# Fitting a nanobody to a charged helical face of ferredoxin

The site on this bacterial ferredoxin posed a problem of mixed charge. Its helices carried glutamates right beside lysines and arginines, so a binder side chain reaching for an opposite charge risked meeting a like one. Nonpolar surface was scarce, and much of it came from the carbon stems of those same charged residues.

Target sequence: MDNDPFQSLVKKLKIKPGVKHIFLCADQRRAKCCSYEDGMKSWDYLKNRTAELVREEKINVLRTKANCLRFCFKGPIIVIYPDAVWYHSCTPVVIEKILERHIKQGKVVKEYEINLRFLGKK

Starting nanobody: EVQLVESGGGLVQPGGSLRLSCAASGSLSDVLRQAWYRQAPGKGRELVAGIYLYGSIHYADSVKGRFTISRDNAKNTLYLQMNSLRPEDTAVYYCAFRLFIPDEDTVKYYWGQGTLVTVSS

In silico complex, binder last:
């Protein structure tokens, strides 16, 4: 176990079933869902705030900058797994709302939720 | 421009109590977080307590049950009631606010100058 490089990395990142992982579209070569500057502003905020949550409040949450989530409208776009909830217009203040309500309290921030209507809902 | 001024620090014996205040000037209509940090000599700055956007409150393990964070919105003042003080609580205590700035569409962090708390016999 201690000599397994996969287990070492899993331990370092604190990966386990159910840990929430936030994906943000940013750093794209073309400004499709939002400007490059707006995307990077939101990424920098998310990165710093998730690091604070882990360090100061001991709340484990993972983050990834995705160049494109292929949802190129009303960005920056966030998706959170395993919840499979998508958010639009993810400026720094919206990210703070998502972190404080969705990540901490388990409640979707409905104002910014992308309403995904699927055939199974009927 | 937002300014934060701490007060209420001082010298106190172990087991004693102090109440810190942080007076905020300027517009606070978009407060995202209000917190107390402390920095002991030769140590890094650490979070002591915070009040967050949807009313959640966090305390560092080392102060749970002894410290109480509160605020008075009418006076734009954040408080830290510190009971059962110990020598290891000796530090400079800082007030910190995280604000959304609508005109700039950004989030800014504001810090006070700090107030010294010394717990010594």
């Amino acid at each position: 176990m201690d000599n397994d490089p996969f287990q070492s990395l899993v331990k370092k990142l604190k990966i386990k079933p159910g840990v929430k992982h936030i994906f943000l579209c940013a750093d794209q070569r073309r400004a499709k869902c939002c400007s490059y500057e707006d995307g990077m502003k939101s990424w920098d905020y998310l990165k710093n705030r998730t690091a604070e949550l882990v360090r100061e409040e001991k709340i484990n949450v993972l983050r990834t900058k995705a160049n494109c989530l292929r949802f190129c409208f009303k960005g920056p776009i966030i998706v959170i797994y395993p919840d499979a909830v998508w958010y639009h217009s993810c400026t720094p203040v919206v990210i703070e709302k998502i972190l404080e309500r969705h990540i901490k309290q388990g409640k979707v921030v409905k104002e910014y939720e992308i309403n995904l209507r699927f055939l199974g809902k009927k | 421009e937002v300014q934060l001024v701490e007060s209420g620090g001082g010298l106190v014996q172990p087991g004693g109590s102090l109440r810190l205040s942080c007076a905020a000037s300027g517009s606070l209509s978009d407060v995202l977080r209000q917190a107390w940090y402390r920095q002991a000599p030769g140590k890094g700055r650490e979070l002591v307590a915070g009040i967050y956007l949807y009313g959640s409150i966090h305390y560092a393990d080392s102060v749970k049950g002894r410290f109480t964070i509160s605020r008075d919105n009418a006076k734009n003042t954040l408080y830290l009631q510190m009971n059962s003080l110990r020598p290891e609580d000796t530090a400079v205590y800082y007030c910190a606010f995280r604000l959304f700035i609508p005109d700039e569409d950004t989030v800014k962090y504001y810090w006070g100058q700090g107030t010294l708390v010394t717990v010594s016999s």

None of these nanobodies was made or assayed; their structures and binding were computed. Numbering runs sequentially along each chain and follows no antibody scheme.

## Variant 1

Replacing H with P at position 58, in CDR2, strengthened predicted binding. The histidine had hydrogen-bonded to the backbone of target E56 and rested against E57; proline kept only the E57 contact. Elsewhere, binder Y54 and S56 gained hydrogen bonds to target Q105 and K104, while binder R33 and Y52 lost contacts. Proline may have repositioned the loop, and this variant became the running best.

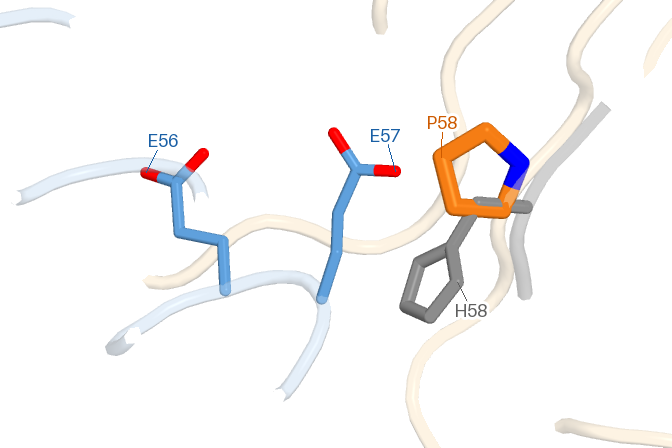
H to P at position 58, with the old side chain gray, the new one orange, and target E56 and E57 blue. In every panel, a dashed line is a polar contact in that particular model; the text counts only contacts that most of the models share.

## Variant 2

With D to N at position 105, in CDR3, the nanobody was more likely to bind, by the model. Aspartate had only grazed target K41 and T91, whereas asparagine hydrogen-bonded to target D38. A neutral amide plausibly suited that acidic neighbor better than another carboxylate did. The replacement was carried forward.

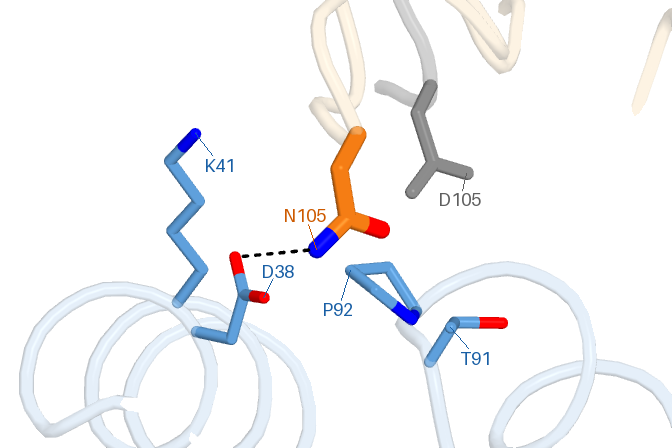
D to N at position 105, with target D38, K41, T91 and P92.

## Variant 3

Three replacements, Y to E at position 52, Y to L at position 54 and F to Y at position 100, together gave stronger predicted binding. In CDR2, binder Y52 had lain against target R49 and E100. The glutamate instead formed salt bridges with target R49 and K104, despite nearby target acids E57, E96 and E100.

Binder L54 kept the tyrosine's contacts with target K97, E100 and R101, and its backbone hydrogen bond moved from target Q105 to E100. In CDR3, Y100 covered target P92 and V93 as phenylalanine had. All three entered the running best, though this variant could not apportion the credit.

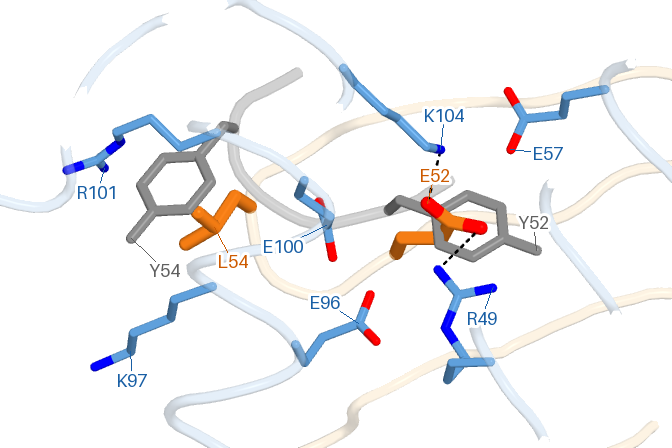
Y to E at position 52 and Y to L at position 54, with target R49, K97, E100, R101 and K104.

## Variant 4

E to D at position 52 left predicted binding about the same. The shorter acid kept the salt bridge to target R49 and lost the one to K104, suggesting that the latter was dispensable. The running best retained glutamate.

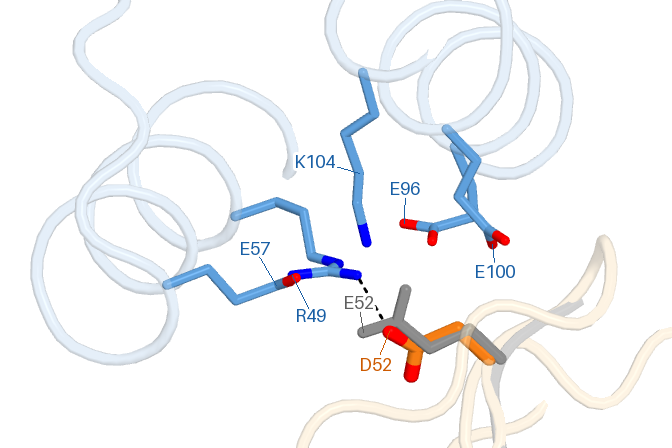
E to D at position 52, with target R49, E57, E96, E100 and K104.

## Variant 5

R to Y at position 33, in CDR1, made the nanobody far less likely to bind, by the model. Arginine had formed salt bridges with target E52 and E56, which a neutral ring cannot do. That loss was a likely cause, but the variant could not be placed reliably on the target, so its contacts remained unknown.

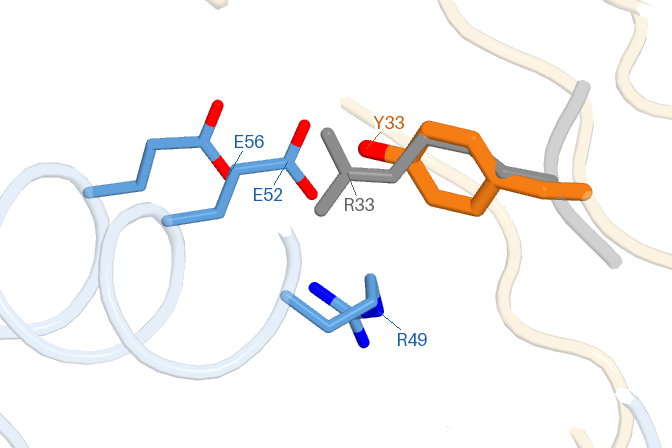
R to Y at position 33, overlaid on the earlier pose, with target R49, E52 and E56.

## Variant 6

Combining E to Y at position 52, L to T at position 54 and T to D at position 106 gave much weaker predicted binding. Tyrosine lay against target R49 and E100 without the glutamate's salt bridges. Threonine hydrogen-bonded to target E100 but gave up leucine's contacts with K97 and R101. In CDR3, position 106 lost its faint contact with target K41. Any of these could have contributed.

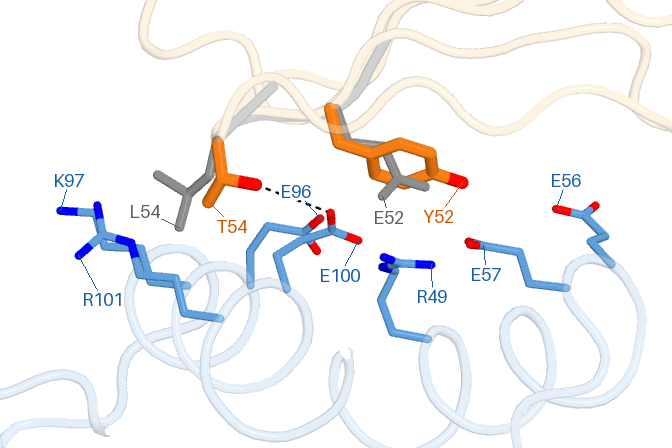
E to Y at position 52 and L to T at position 54, with target R49, K97, E100 and R101.

## Variant 7

After L to G at position 53, in CDR2, predicted binding was weaker. Leucine had nestled against target E96 and K97, with a backbone hydrogen bond to E100; glycine made no lasting contact. Binder L54 also lost its backbone bond to target E100, so removing the side chain may have loosened the loop.

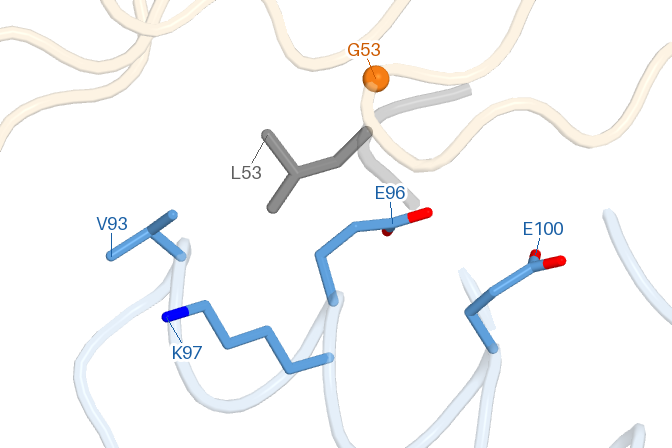
L to G at position 53, with target V93, E96, K97 and E100.

## Variant 8

A variant carrying E to N at position 52, L to A at position 53 and R to T at position 98 was less likely to bind, by the model. Asparagine only brushed the glutamate's former partners, and alanine lost leucine's hold on target E96, K97 and E100. In CDR3, threonine gave up arginine's salt bridge to target E52. The separate costs could not be resolved.

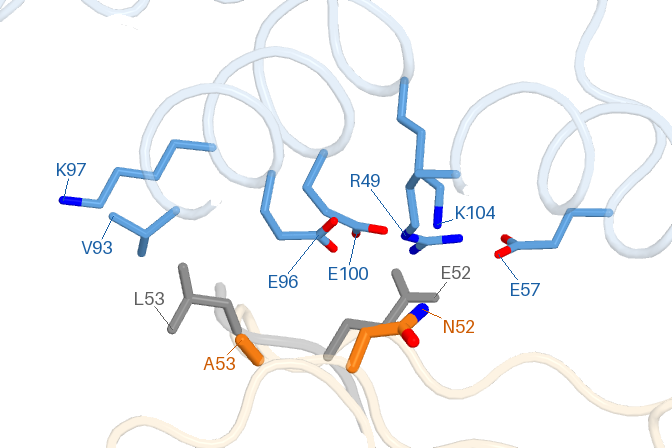
E to N at position 52 and L to A at position 53, with target R49, E96, K97, E100 and K104.

## Variant 9

S to D at position 56, in CDR2, sharply weakened predicted binding. Serine had made only glancing contact with target E100 and K104, and no trustworthy arrangement emerged for the aspartate variant. A new carboxylate near target E100 may have been repelled, even with a lysine nearby.

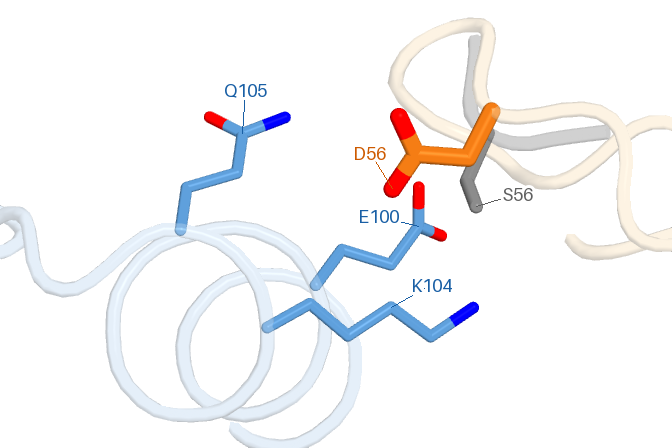
S to D at position 56, overlaid on the earlier pose, with target E100, K104 and Q105.

## Variant 10

With L to V at position 53, predicted binding was weaker. Valine preserved leucine's contacts with target E96, K97 and E100. Binder G55 and S56 even gained backbone bonds to target E100, although binder N105 lost its bond to target K41. These contacts did not readily explain the result.

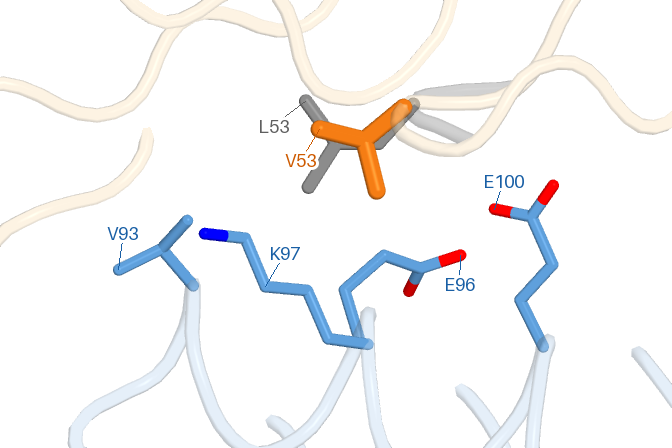
L to V at position 53, with target V93, E96, K97 and E100.

## Variant 11

L to E at position 53 left the nanobody much less likely to bind, by the model. Glutamate kept none of leucine's contacts, and binder L54 lost its backbone bond to target E100. Placing an acid near target E96 and E100 probably added repulsion to the loss of nonpolar contact.

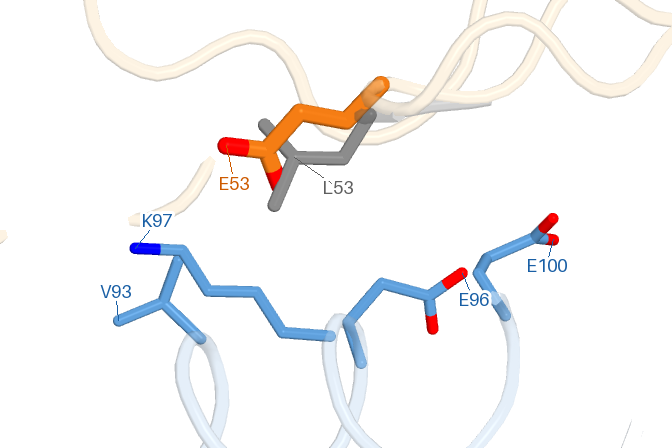
L to E at position 53, with target V93, E96, K97 and E100.

## Variant 12

Y to F at position 109, in CDR3, made little difference to predicted binding. Tyrosine had only skimmed target Y45 and N48, and phenylalanine had no persistent partner, so the hydroxyl apparently contributed little. The running best kept tyrosine.

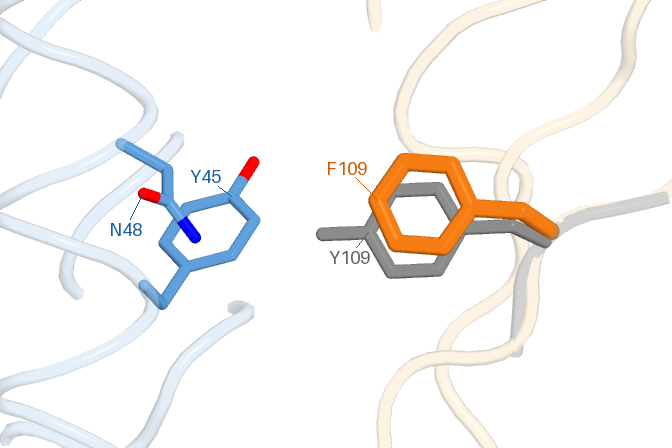
Y to F at position 109, with target Y45 and N48.

## Variant 13

With S to G at position 56, the nanobody was about as likely to bind, by the model. Glycine, like serine, stayed at the fringe of target E100, suggesting that no side chain was needed here. The running best was unchanged.

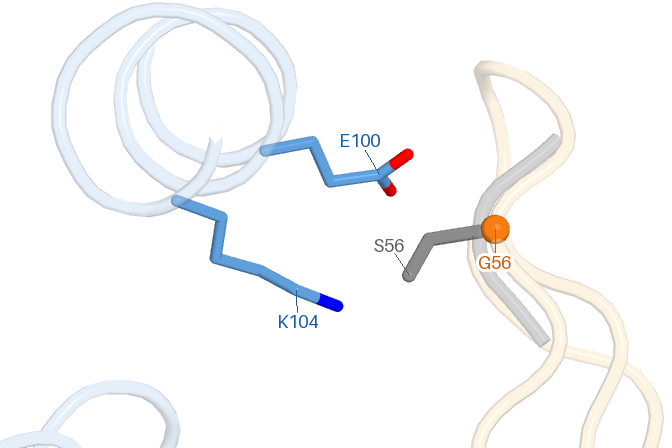
S to G at position 56, with target E100 and K104.

## Variant 14

L to Q at position 54 weakened predicted binding. Glutamine still lay along target K97, E100 and R101, but binder positions 53 and 54 both lost their backbone bonds to target E100. The polar side chain may have seated the loop less well on the stems of those residues.

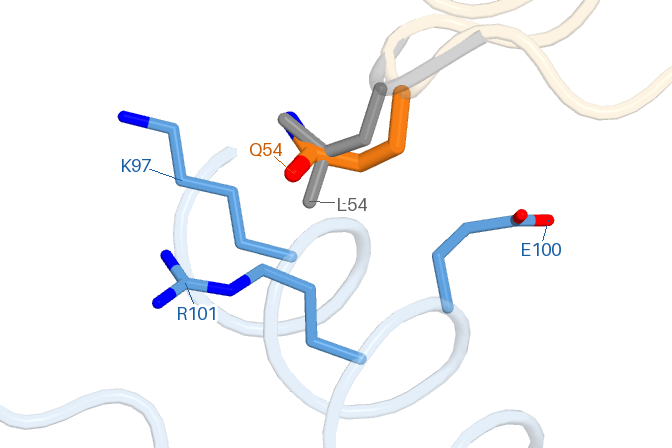
L to Q at position 54, with target K97, E100 and R101.

## Variant 15

Together, L to V at position 54, Y to S at position 100 and V to L at position 107 made predicted binding far weaker. Binder L54 had covered target K97, E100 and R101, while CDR3 residues Y100 and V107 had shared the nonpolar patch of target Y45, P92 and V93. Disturbing both regions may have been too much, but the modelled complex was too uncertain to interpret, and no single replacement could be blamed.

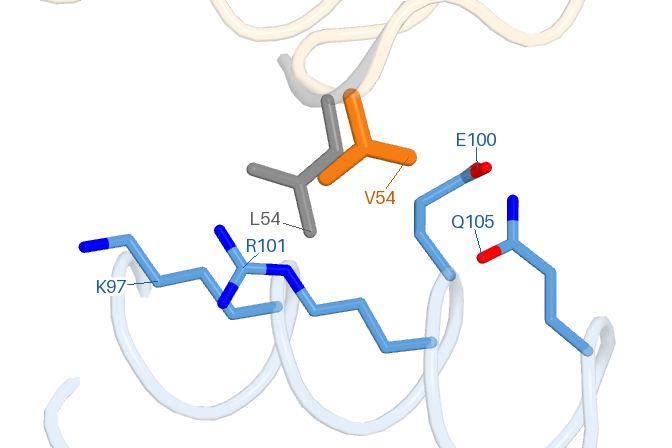
L to V at position 54, with target K97, E100, R101 and Q105.

## Variant 16

E to T at position 52 made binding less likely, by the model. Threonine touched and hydrogen-bonded to target E100 but lost the salt bridges to R49 and K104. Since aspartate had been tolerated, the pairing with target R49 seemed the more important loss.

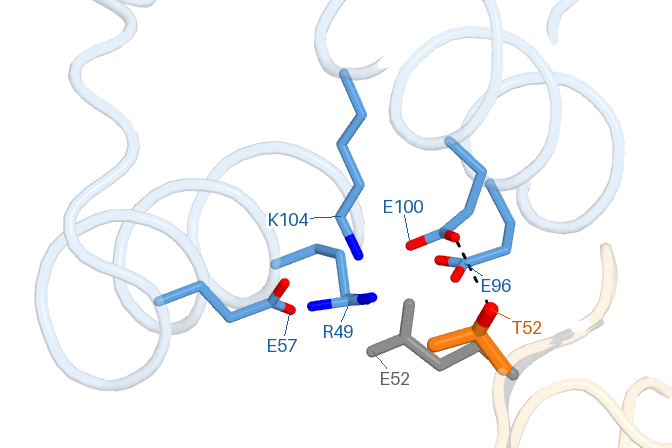
E to T at position 52, with target R49, E57, E96, E100 and K104.

## Variant 17

After L to N at position 54, predicted binding was weaker. Asparagine touched target E100 but no longer reached K97 or R101. As with glutamine, the backbone bonds from binder positions 53 and 54 disappeared, again suggesting that an amide seated the loop less well than leucine.

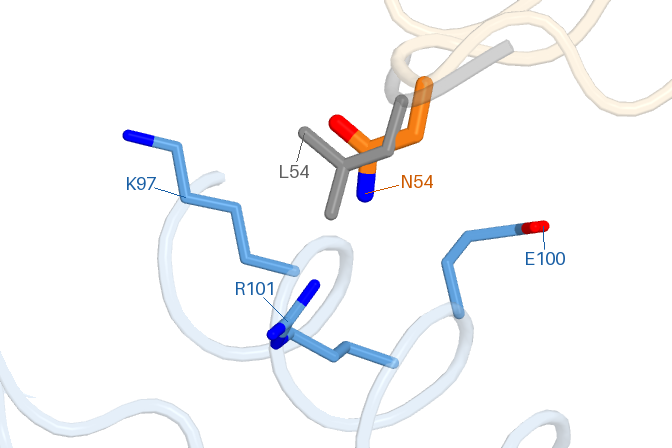
L to N at position 54, with target K97, E100 and R101.

## The overall best

Variant 3 remained the best design and was far more likely to bind than the start, by the model, with a confidently predicted interface. It carried Y to E at position 52, Y to L at position 54, H to P at position 58, F to Y at position 100 and D to N at position 105.

Final nanobody: EVQLVESGGGLVQPGGSLRLSCAASGSLSDVLRQAWYRQAPGKGRELVAGIELLGSIPYADSVKGRFTISRDNAKNTLYLQMNSLRPEDTAVYYCAFRLYIPDENTVKYYWGQGTLVTVSS

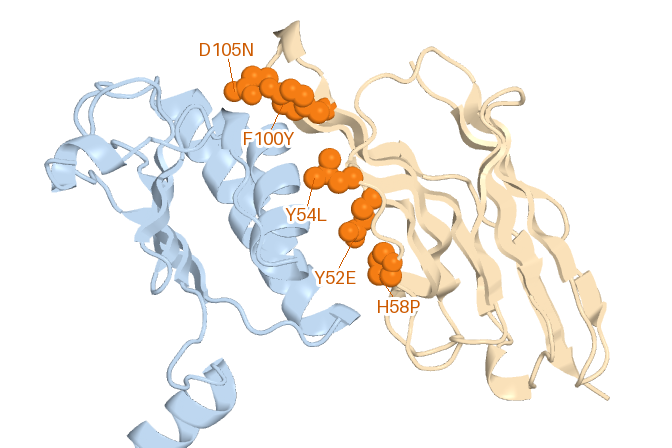
The whole final complex, with the target pale blue, the binder pale orange and side chains that differ from the start as orange spheres.

## What this target wanted from a binder

In CDR2, the predictions favored an acid at position 52 facing target R49, and proline at 58. They also favored leucines at 53 and 54, lying along the stems of target E96, K97, E100 and R101 with backbone hydrogen bonds to E100.

Elsewhere, they favored arginine at binder position 33 against target E52 and E56, and a neutral amide at 105 beside target D38. The best design also paired binder R98 with target E52 and covered the nonpolar patch with binder Y100 and V107, although none of these positions was varied alone.

Glycine at binder position 56 and phenylalanine at 109 were tolerated. The predictions argued against smaller side chains at 53 and amides at 54, and most strongly against replacing the arginine at 33 with tyrosine or putting an acid at 53 or 56.